# A nanobody against ribosomal protein bS6

The target is bS6, a protein of the small subunit of the bacterial ribosome. The site is a face of its β-sheet, together with neighbouring loops and a helical stretch toward the C-terminus. The binder is a 117-residue nanobody.

Target sequence: MKQNLYETIIIIDPQLDQEKIEELVNKIQKIITDSGGSIRKVDQWGKKRMAYEIKKKQYGYYIYFFYESDGSVIDAIGKDFRLNEFILRDLTVKLDMKAVRQMEKGKIVDFRKFGRMNQNRMHRANA

Starting nanobody: QVQLQESGGGLVQAGGSLRLSCKASGILIIVSFMTWYRQAPGKERELVALITGGPLDFTVDSVKGRFTISRDNVQNTVYLEMNNLKPEDTAVYYCNAYDLLTRESYWGQGTQVTVSS

Computed backbone of the complex, before any changes:
């Protein structure tokens, strides 16, 4: 089974209290591990002023997950994120080891091929 | 307005060390791919190192073991620690940010690194 490195960043409602934040973090970690993934790092980067508004908010609470998994985790996480009203935005970046080796050889990289972003919650609101 | 400001370049003897900084404003480095490039006189700009929104980083083979890319999320700043510098490392070093949310790319103005024999 091919294992990939993933980085997932979520931006959540900055008014969510710390207890609910920890519940969300624990839930996401469990989804990753239940999907056969392995957590390498979880960081709460905290409240940050965003460069542009998301859902009419100028601040978001940023949480970072670094993990290994096969591709099945993406569907599992995506399903959960779409149902969570407190997640303003989510981003998942997949790194393929072939692309990593090309970068290490000094080849200029087209970052458009490098990751997958999931921002469909805004489109769902319009559907 | 997105701005990238490189600093920390200068003149150093071979075998010496420098730390370059790239302070970003108008963009958050935690949702960006941050890259160091360099351009020596008469040559094309080349990749040096990249760091993702997390701790995952890469360096090219010619500088592996000597250069380290890192970041400080609080200061919204990316660093390039350069050790055991060689004359062939002489170049203008540029910071690039690729914003994953907007899919737009931004460049700094560059900082000169000169390594003397």
């Amino acid at each position: 089974m091919k294992q990939n490195l993933y980085e997932t960043i979520i931006i959540i409602d900055p008014q969510l209290d710390q207890e609910k934040i920890e519940e969300l973090v624990n839930k996401i970690q469990k989804i990753i591990t239940d999907s056969g993934g392995s957590i390498r790092k979880v960081d709460q980067w905290g409240k940050k002023r965003m460069a542009y508004e998301i859902k009419k908010k100028q601040y978001g609470y940023y949480i970072y997950f670094f993990y290994e998994s096969d591709g099945s985790v993406i569907d599992a996480i995506g399903k959960d994120f779409r149902l969570n009203e407190f997640i303003l935005r989510d981003l998942t970046v997949k790194l393929d080891m072939k692309a990593v080796r090309q970068m290490e050889k000094g080849k200029i990289v087209d970052f458009r091929k490098f990751g997958r972003m999931n921002q469909n919650r805004m489109h769902r609101a319009n559907a | 307005q997105v701005q990238l400001q490189e600093s920390g370049g200068g003149l150093v003897q071979a075998g010496g060390s420098l730390r370059l900084s790239c302070k970003a404003s108008g963009i958050l480095i935690i949702v960006s791919f941050m890259t160091w490039y360099r351009q020596a006189p008469g040559k094309e700009r080349e990749l040096v190192a990249l760091i993702t929104g997390g701790p995952l980083d890469f360096t090219v083979d010619s500088v592996k073991g000597r250069f380290t890319i890192s970041r400080d999320n609080v200061q919204n700043t990316v660093y390039l620690e350069m050790n055991n510098l060689k004359p062939e490392d002489t170049a203008v070093y540029y910071c690039n940010a690729y914003d994953l949310l907007t899919r737009e790319s931004y460049w700094g103005q560059g900082t000169q690194v000169t390594v003397s024999s």

Every structure and binding effect described here is computed, and none is measured. Residues are numbered sequentially along each chain, without an antibody numbering scheme. All substitutions are in the binder, and each trial is compared with the reference, the best design up to that point. Substitutions come in pairs, so their individual roles can only be inferred.

## CDR1 and CDR2 on the sheet

What happens with L28Y in CDR1 and D99E in CDR3?

Result: Predicted affinity rises, and the pair enters the reference. Leu28 lies against the target's Tyr62, whereas Tyr28 reaches its Lys48 and Arg49 and hydrogen-bonds to the Arg49 backbone. Neither Asp99 nor Glu99 holds a steady contact, so the tyrosine offers the more visible explanation, though its effect is not isolated.

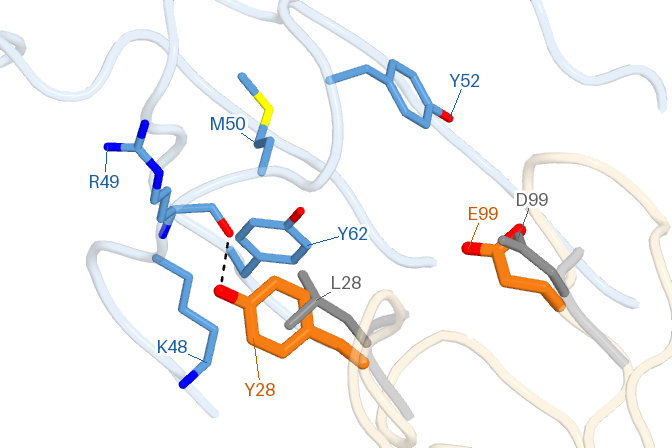
L28Y and D99E near target Lys48, Arg49, Tyr52 and Tyr62, with old side chains gray, new ones orange and target residues blue. Only one of the repeated predictions is pictured each time, with dashes for its possible hydrogen bonds; the text counts only contacts that most of the models share.

How do the adjacent CDR2 substitutions P55V and L56F fare?

Result: The calculation favors them, and both are carried forward. Val55 keeps proline's contacts with target Tyr64 and Phe66 and adds backbone hydrogen bonds to Glu7 and Tyr64, while binder Gly54 loses its bond to Glu7. Replacing proline frees a backbone NH, which may help. Where Leu56 touches only target Leu95, the larger Phe56 also covers Met97 and Val100, a greasy patch suited to an aromatic ring.

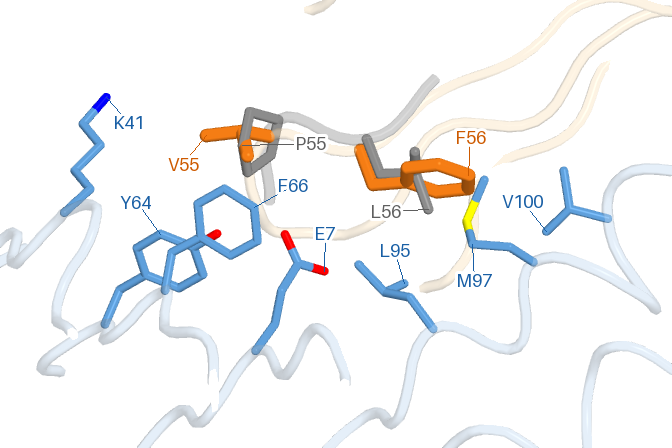
P55V and L56F with target Glu7, Tyr64, Phe66, Leu95, Met97 and Val100.

What about Y28L, restoring the original leucine, together with V31I in CDR1?

Result: This design is expected to be a stronger binder and becomes the reference. Leu28 gives up the tyrosine's hydrogen bond and only grazes target Arg49 and Tyr62, so that bond appears dispensable. Ile31 keeps valine's contacts with target Ile9 and Tyr62 and adds Leu91. The binder's Glu99 now also hydrogen-bonds to target Tyr52. Either new contact could contribute.

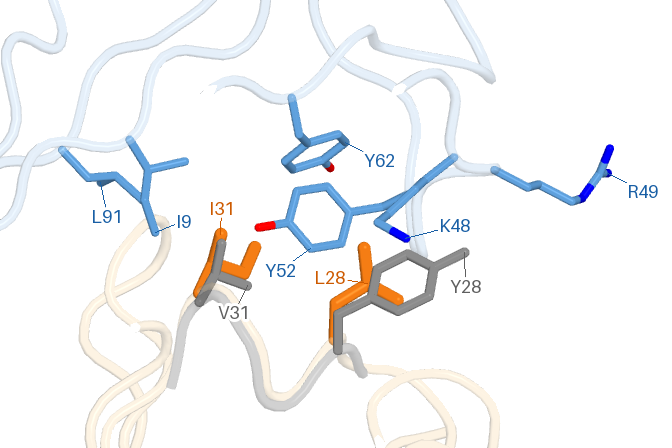
Y28L and V31I with target Ile9, Arg49, Tyr62 and Leu91.

## Around Phe111 and the target's helical stretch

What follows from F33Y in CDR1 and L100G in CDR3?

Result: Predicted affinity falls sharply, and no reliable binding pose emerges. In the reference, Phe33 nestles among target Val93, Phe111, Arg112 and Phe114, while Leu100 rests on target Leu91. A hydroxyl may be hard to accommodate in that largely nonpolar cluster, and glycine both removes a side chain and loosens the loop.

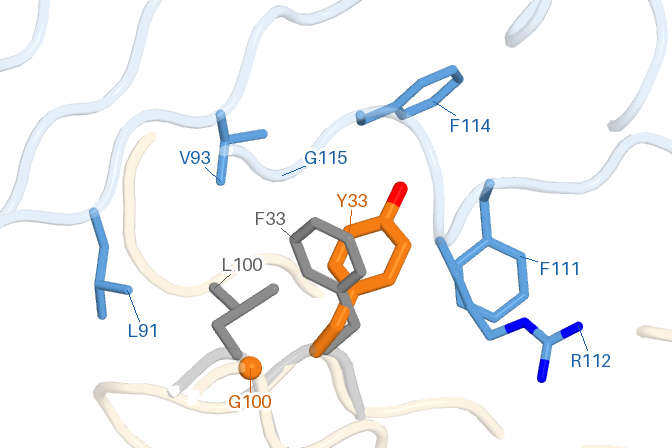
F33Y and L100G laid onto the earlier design's pose, with target Leu91, Val93, Phe111, Arg112 and Phe114.

How does CDR2 respond to L50M and F58W?

Result: The variant scores far below the reference. Met50 meets target Phe111 just as leucine does. Trp58 retains phenylalanine's contacts with target Val100 and Glu104 but loses Met103, and binder Phe56 slips off Val100. The bulkier ring may disturb the fit against the helix, although the more flexible methionine could also be responsible.

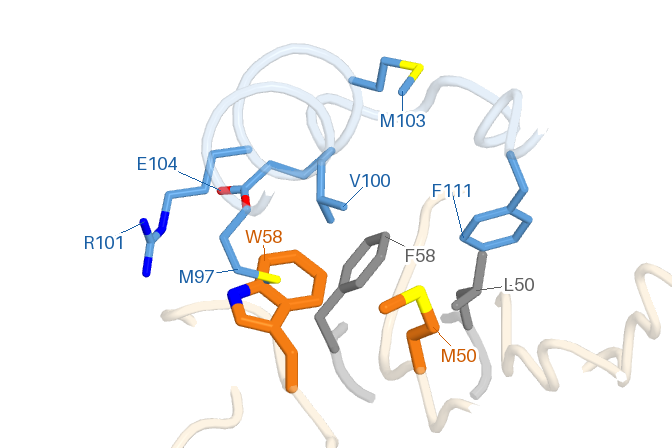
L50M and F58W with target Val100, Met103, Glu104 and Phe111.

## The CDR2 turn and its partners

What is the effect of G54A in CDR2 with T102I in CDR3?

Result: The pair is predicted to be very harmful. Gly54 only brushes target Glu7, Trp45 and Tyr64. Ala54 presses on Tyr64, and neighbouring Val55 loses its backbone hydrogen bonds to Glu7 and Tyr64. Binder Ile31 also leaves target Leu91, while Ile102 touches target Tyr52 as threonine does. The turn may need glycine's small size or unusual backbone angles.

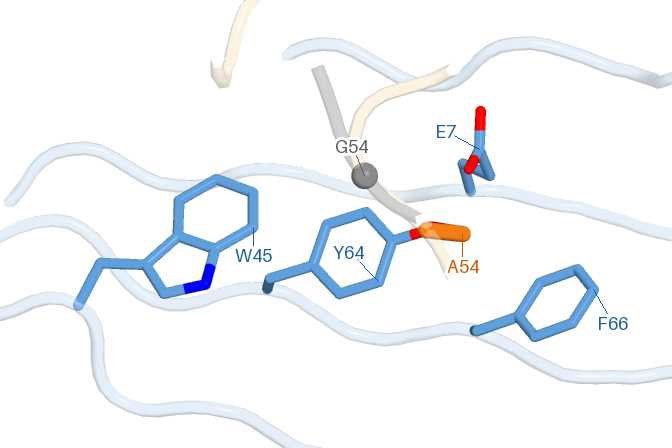
G54A with target Glu7, Trp45, Tyr64 and Phe66.

Where do V55R in CDR2 and Y98H in CDR3 lead?

Result: Predicted affinity is essentially unchanged, so the reference stays. Arg55 preserves valine's backbone bonds and packing. It adds a salt bridge to target Asp43 but also lies against the positive Lys41, and these effects may cancel. His98 keeps tyrosine's contact with target Arg112 and adds Phe111.

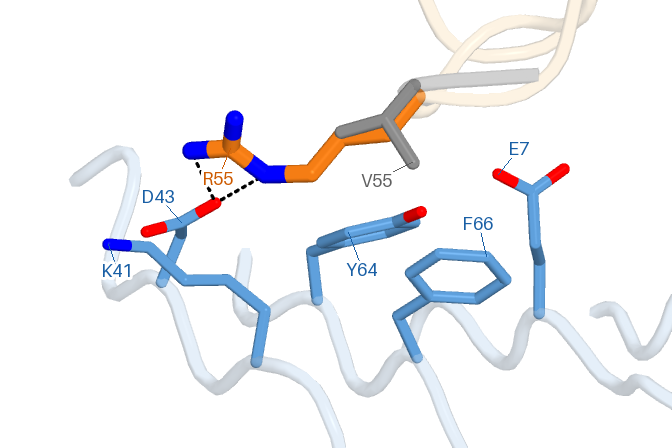
V55R with target Glu7, Lys41, Asp43, Tyr64 and Phe66.

What comes of G54Y and F56I, both in CDR2?

Result: The calculation strongly disfavors them and finds no dependable pose. Tyrosine puts a large ring where glycine sits close to the sheet. Isoleucine replaces Phe56, which spans target Leu95, Met97 and Val100 and bonds to Glu7 through its backbone. Crowding in the turn and poorer coverage of that patch are both plausible causes.

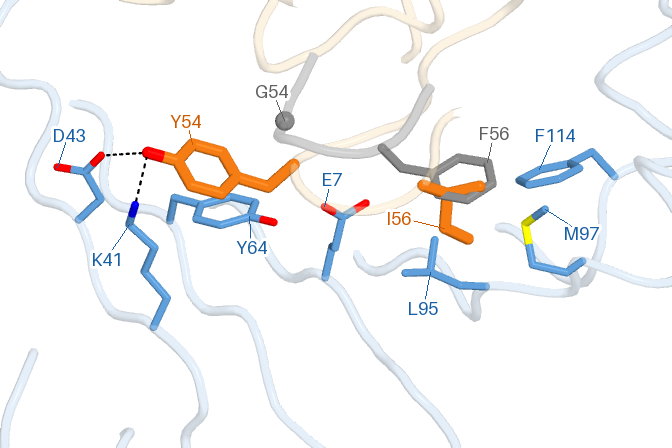
G54Y and F56I with target Glu7, Tyr64, Leu95 and Met97.

## Side chains facing the sheet and helices

How do I31V in CDR1 and F58L in CDR2 compare with the reference?

Result: They score about level with it and are not kept. Val31 reaches target Ile9, Tyr62 and Leu91 just as isoleucine does, so the Leu91 contact does not require the longer side chain. Leu58 keeps target Met103 but lets go of Val100 and Glu104, and binder Phe56 loses Met97. Somewhat smaller hydrophobic residues seem acceptable at both positions.

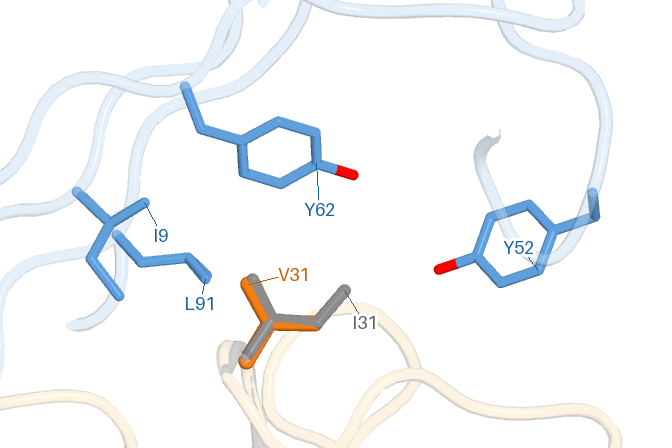
I31V with target Ile9, Tyr52, Tyr62 and Leu91.

What do L101E and R103N do in CDR3?

Result: This variant is expected to be a much weaker binder. Leu101 sits against target Tyr52, Arg89 and Leu91. Glu101 trades that packing for a hydrogen bond to Tyr52 and a salt bridge with Arg89, and binder Ile31 loses target Ile9. Position 103 makes only glancing contact as either residue. The new polar bonds may not repay the cost of stripping water from a carboxylate and losing nonpolar contact.

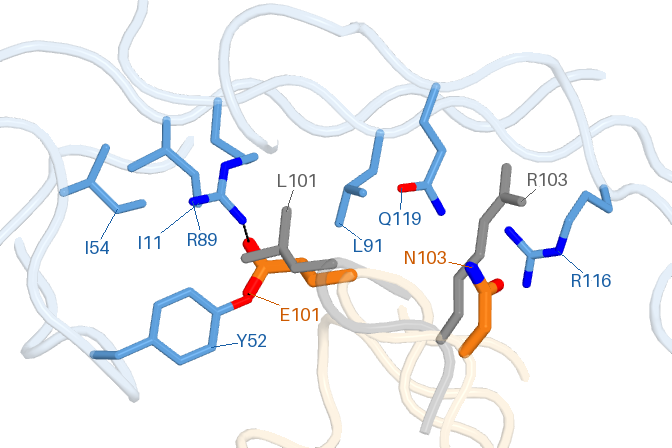
L101E and R103N with target Tyr52, Arg89, Leu91, Arg116 and Gln119.

What happens when F58D in CDR2 is combined with Y98A in CDR3?

Result: Predicted affinity falls steeply, with no convincing pose. The substitutions remove the rings that lie on target Val100, Met103 and Glu104 (Phe58) and on Arg112 (Tyr98). Aspartate would also bring a negative charge to a partly hydrophobic surface beside the acidic Glu104.

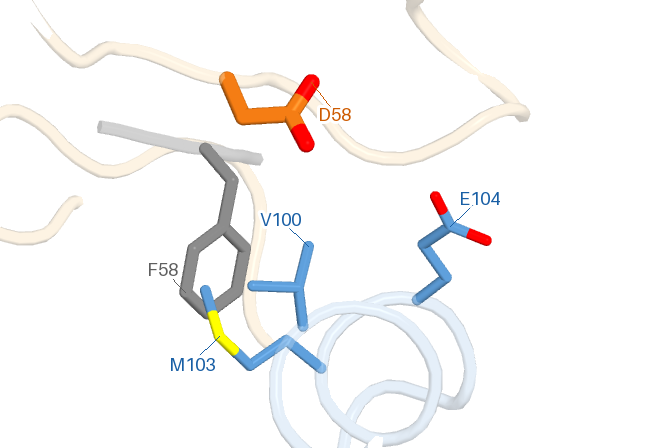
F58D with target Val100, Met103 and Glu104.

And G54F in CDR2 with Y98Q in CDR3?

Result: The design scores far below the reference, and its placement is uncertain. Glutamine removes the ring resting on target Arg112, while phenylalanine adds bulk near Glu7, Trp45 and Tyr64. Every tested replacement of Gly54 belongs to a strongly disfavored pair, which suggests a tight turn without proving it.

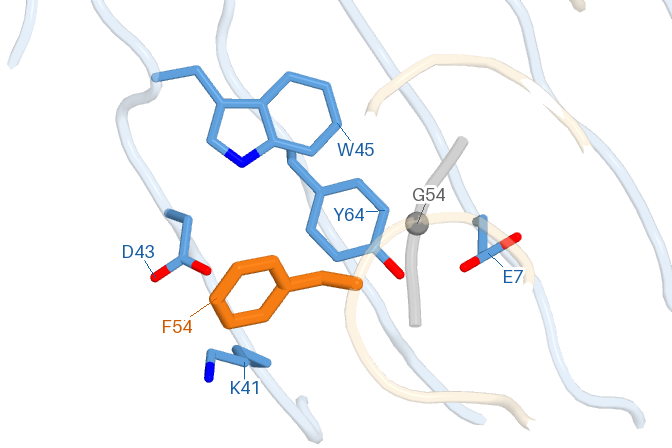
G54F with target Glu7, Trp45 and Tyr64.

## Contacts with the target's aromatic residues

How do I30D in CDR1 and L50Y in CDR2 fare?

Result: They are predicted to be severely harmful, leaving no trustworthy pose. Ile30 normally lies against target Trp45, Lys48 and Tyr62, and Leu50 against Phe111. Aspartate is a poor match for aromatic faces, even with a lysine nearby, and tyrosine may be too large for leucine's space.

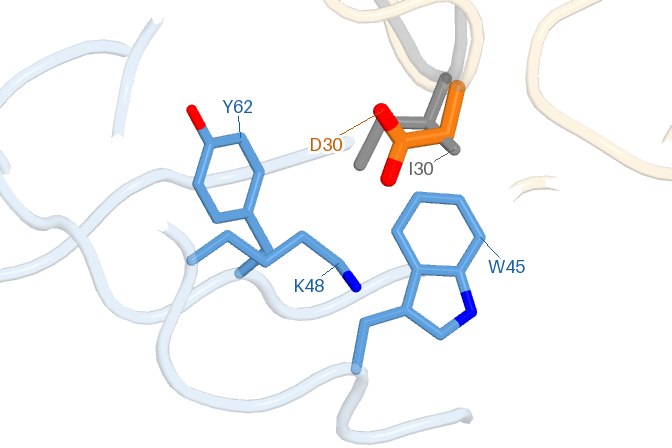
I30D laid onto the earlier design's pose, with target Trp45, Lys48 and Tyr62.

What about L50R and T52N within CDR2?

Result: The calculation disfavors the pair heavily and cannot settle on a pose. Arginine would put a charge against target Phe111, and asparagine may not reproduce Thr52's hydrogen bond to target Glu7. With methionine and tyrosine also appearing in poor variants, position 50 may depend on leucine's shape as well as its hydrophobicity.

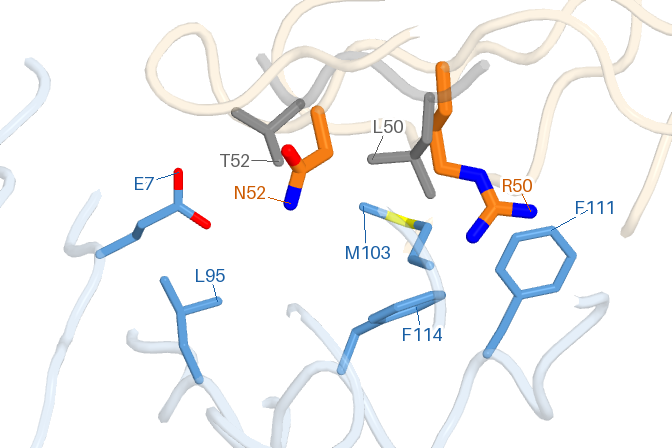
L50R and T52N with target Glu7, Phe111 and Phe114.

What is the outcome of T35Y in CDR1 and E99V in CDR3?

Result: Predicted affinity falls a long way. Tyr35 touches target Phe111 as threonine does, while Val99 loses glutamate's hydrogen bond to target Tyr52. Elsewhere, binder Ile30 leaves Lys48, Phe33 leaves Phe114, and Val55 loses its bond to Glu7. Such scattered losses suggest that the binder shifts, perhaps to make room for the larger ring.

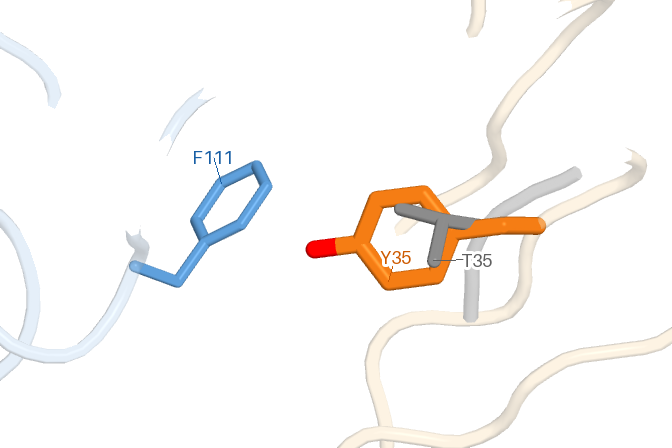
T35Y with target Phe111.

## What bS6 wants from a binder

The best design is the reference from the third trial. It carries V31I, P55V, L56F and D99E and is expected to be a much stronger binder than the starting nanobody, with a confidently modelled interface.

Final nanobody: QVQLQESGGGLVQAGGSLRLSCKASGILIIISFMTWYRQAPGKERELVALITGGVFDFTVDSVKGRFTISRDNVQNTVYLEMNNLKPEDTAVYYCNAYELLTRESYWGQGTQVTVSS

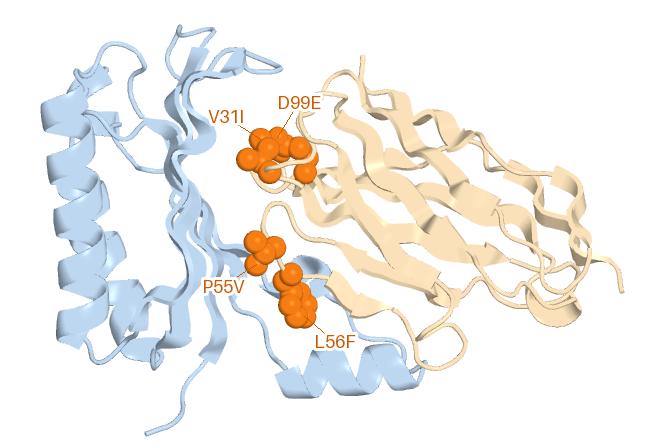
The final complex, with the target pale blue, the binder pale orange and side chains that differ from the start as orange spheres.

The predictions favor a mostly hydrophobic binding face. On the sheet, that means binder Ile30 against target Trp45 and Tyr62, isoleucine or valine at 31 over Ile9, and leucines at 100 and 101 on Leu91. Around target Phe111, they favor Phe33, Leu50 and a small residue such as Thr35. Along the helices, they favor Phe56, phenylalanine or leucine at 58, and a tyrosine or histidine ring at 98 against target Arg112.

The polar contacts to preserve run from binder Thr52 and the backbone of positions 55 and 56 to target Glu7, from the backbone of 55 to target Tyr64, and from Glu99 to target Tyr52. Position 55 accepts valine or arginine, next to a retained Gly54.

With the caution that all the evidence comes from pairs, the predictions argue against any side chain at 54, bulkier rings at 35, 50 or 58, and charges at the hydrophobic positions 30, 50, 58 and 101, even where a salt bridge is available.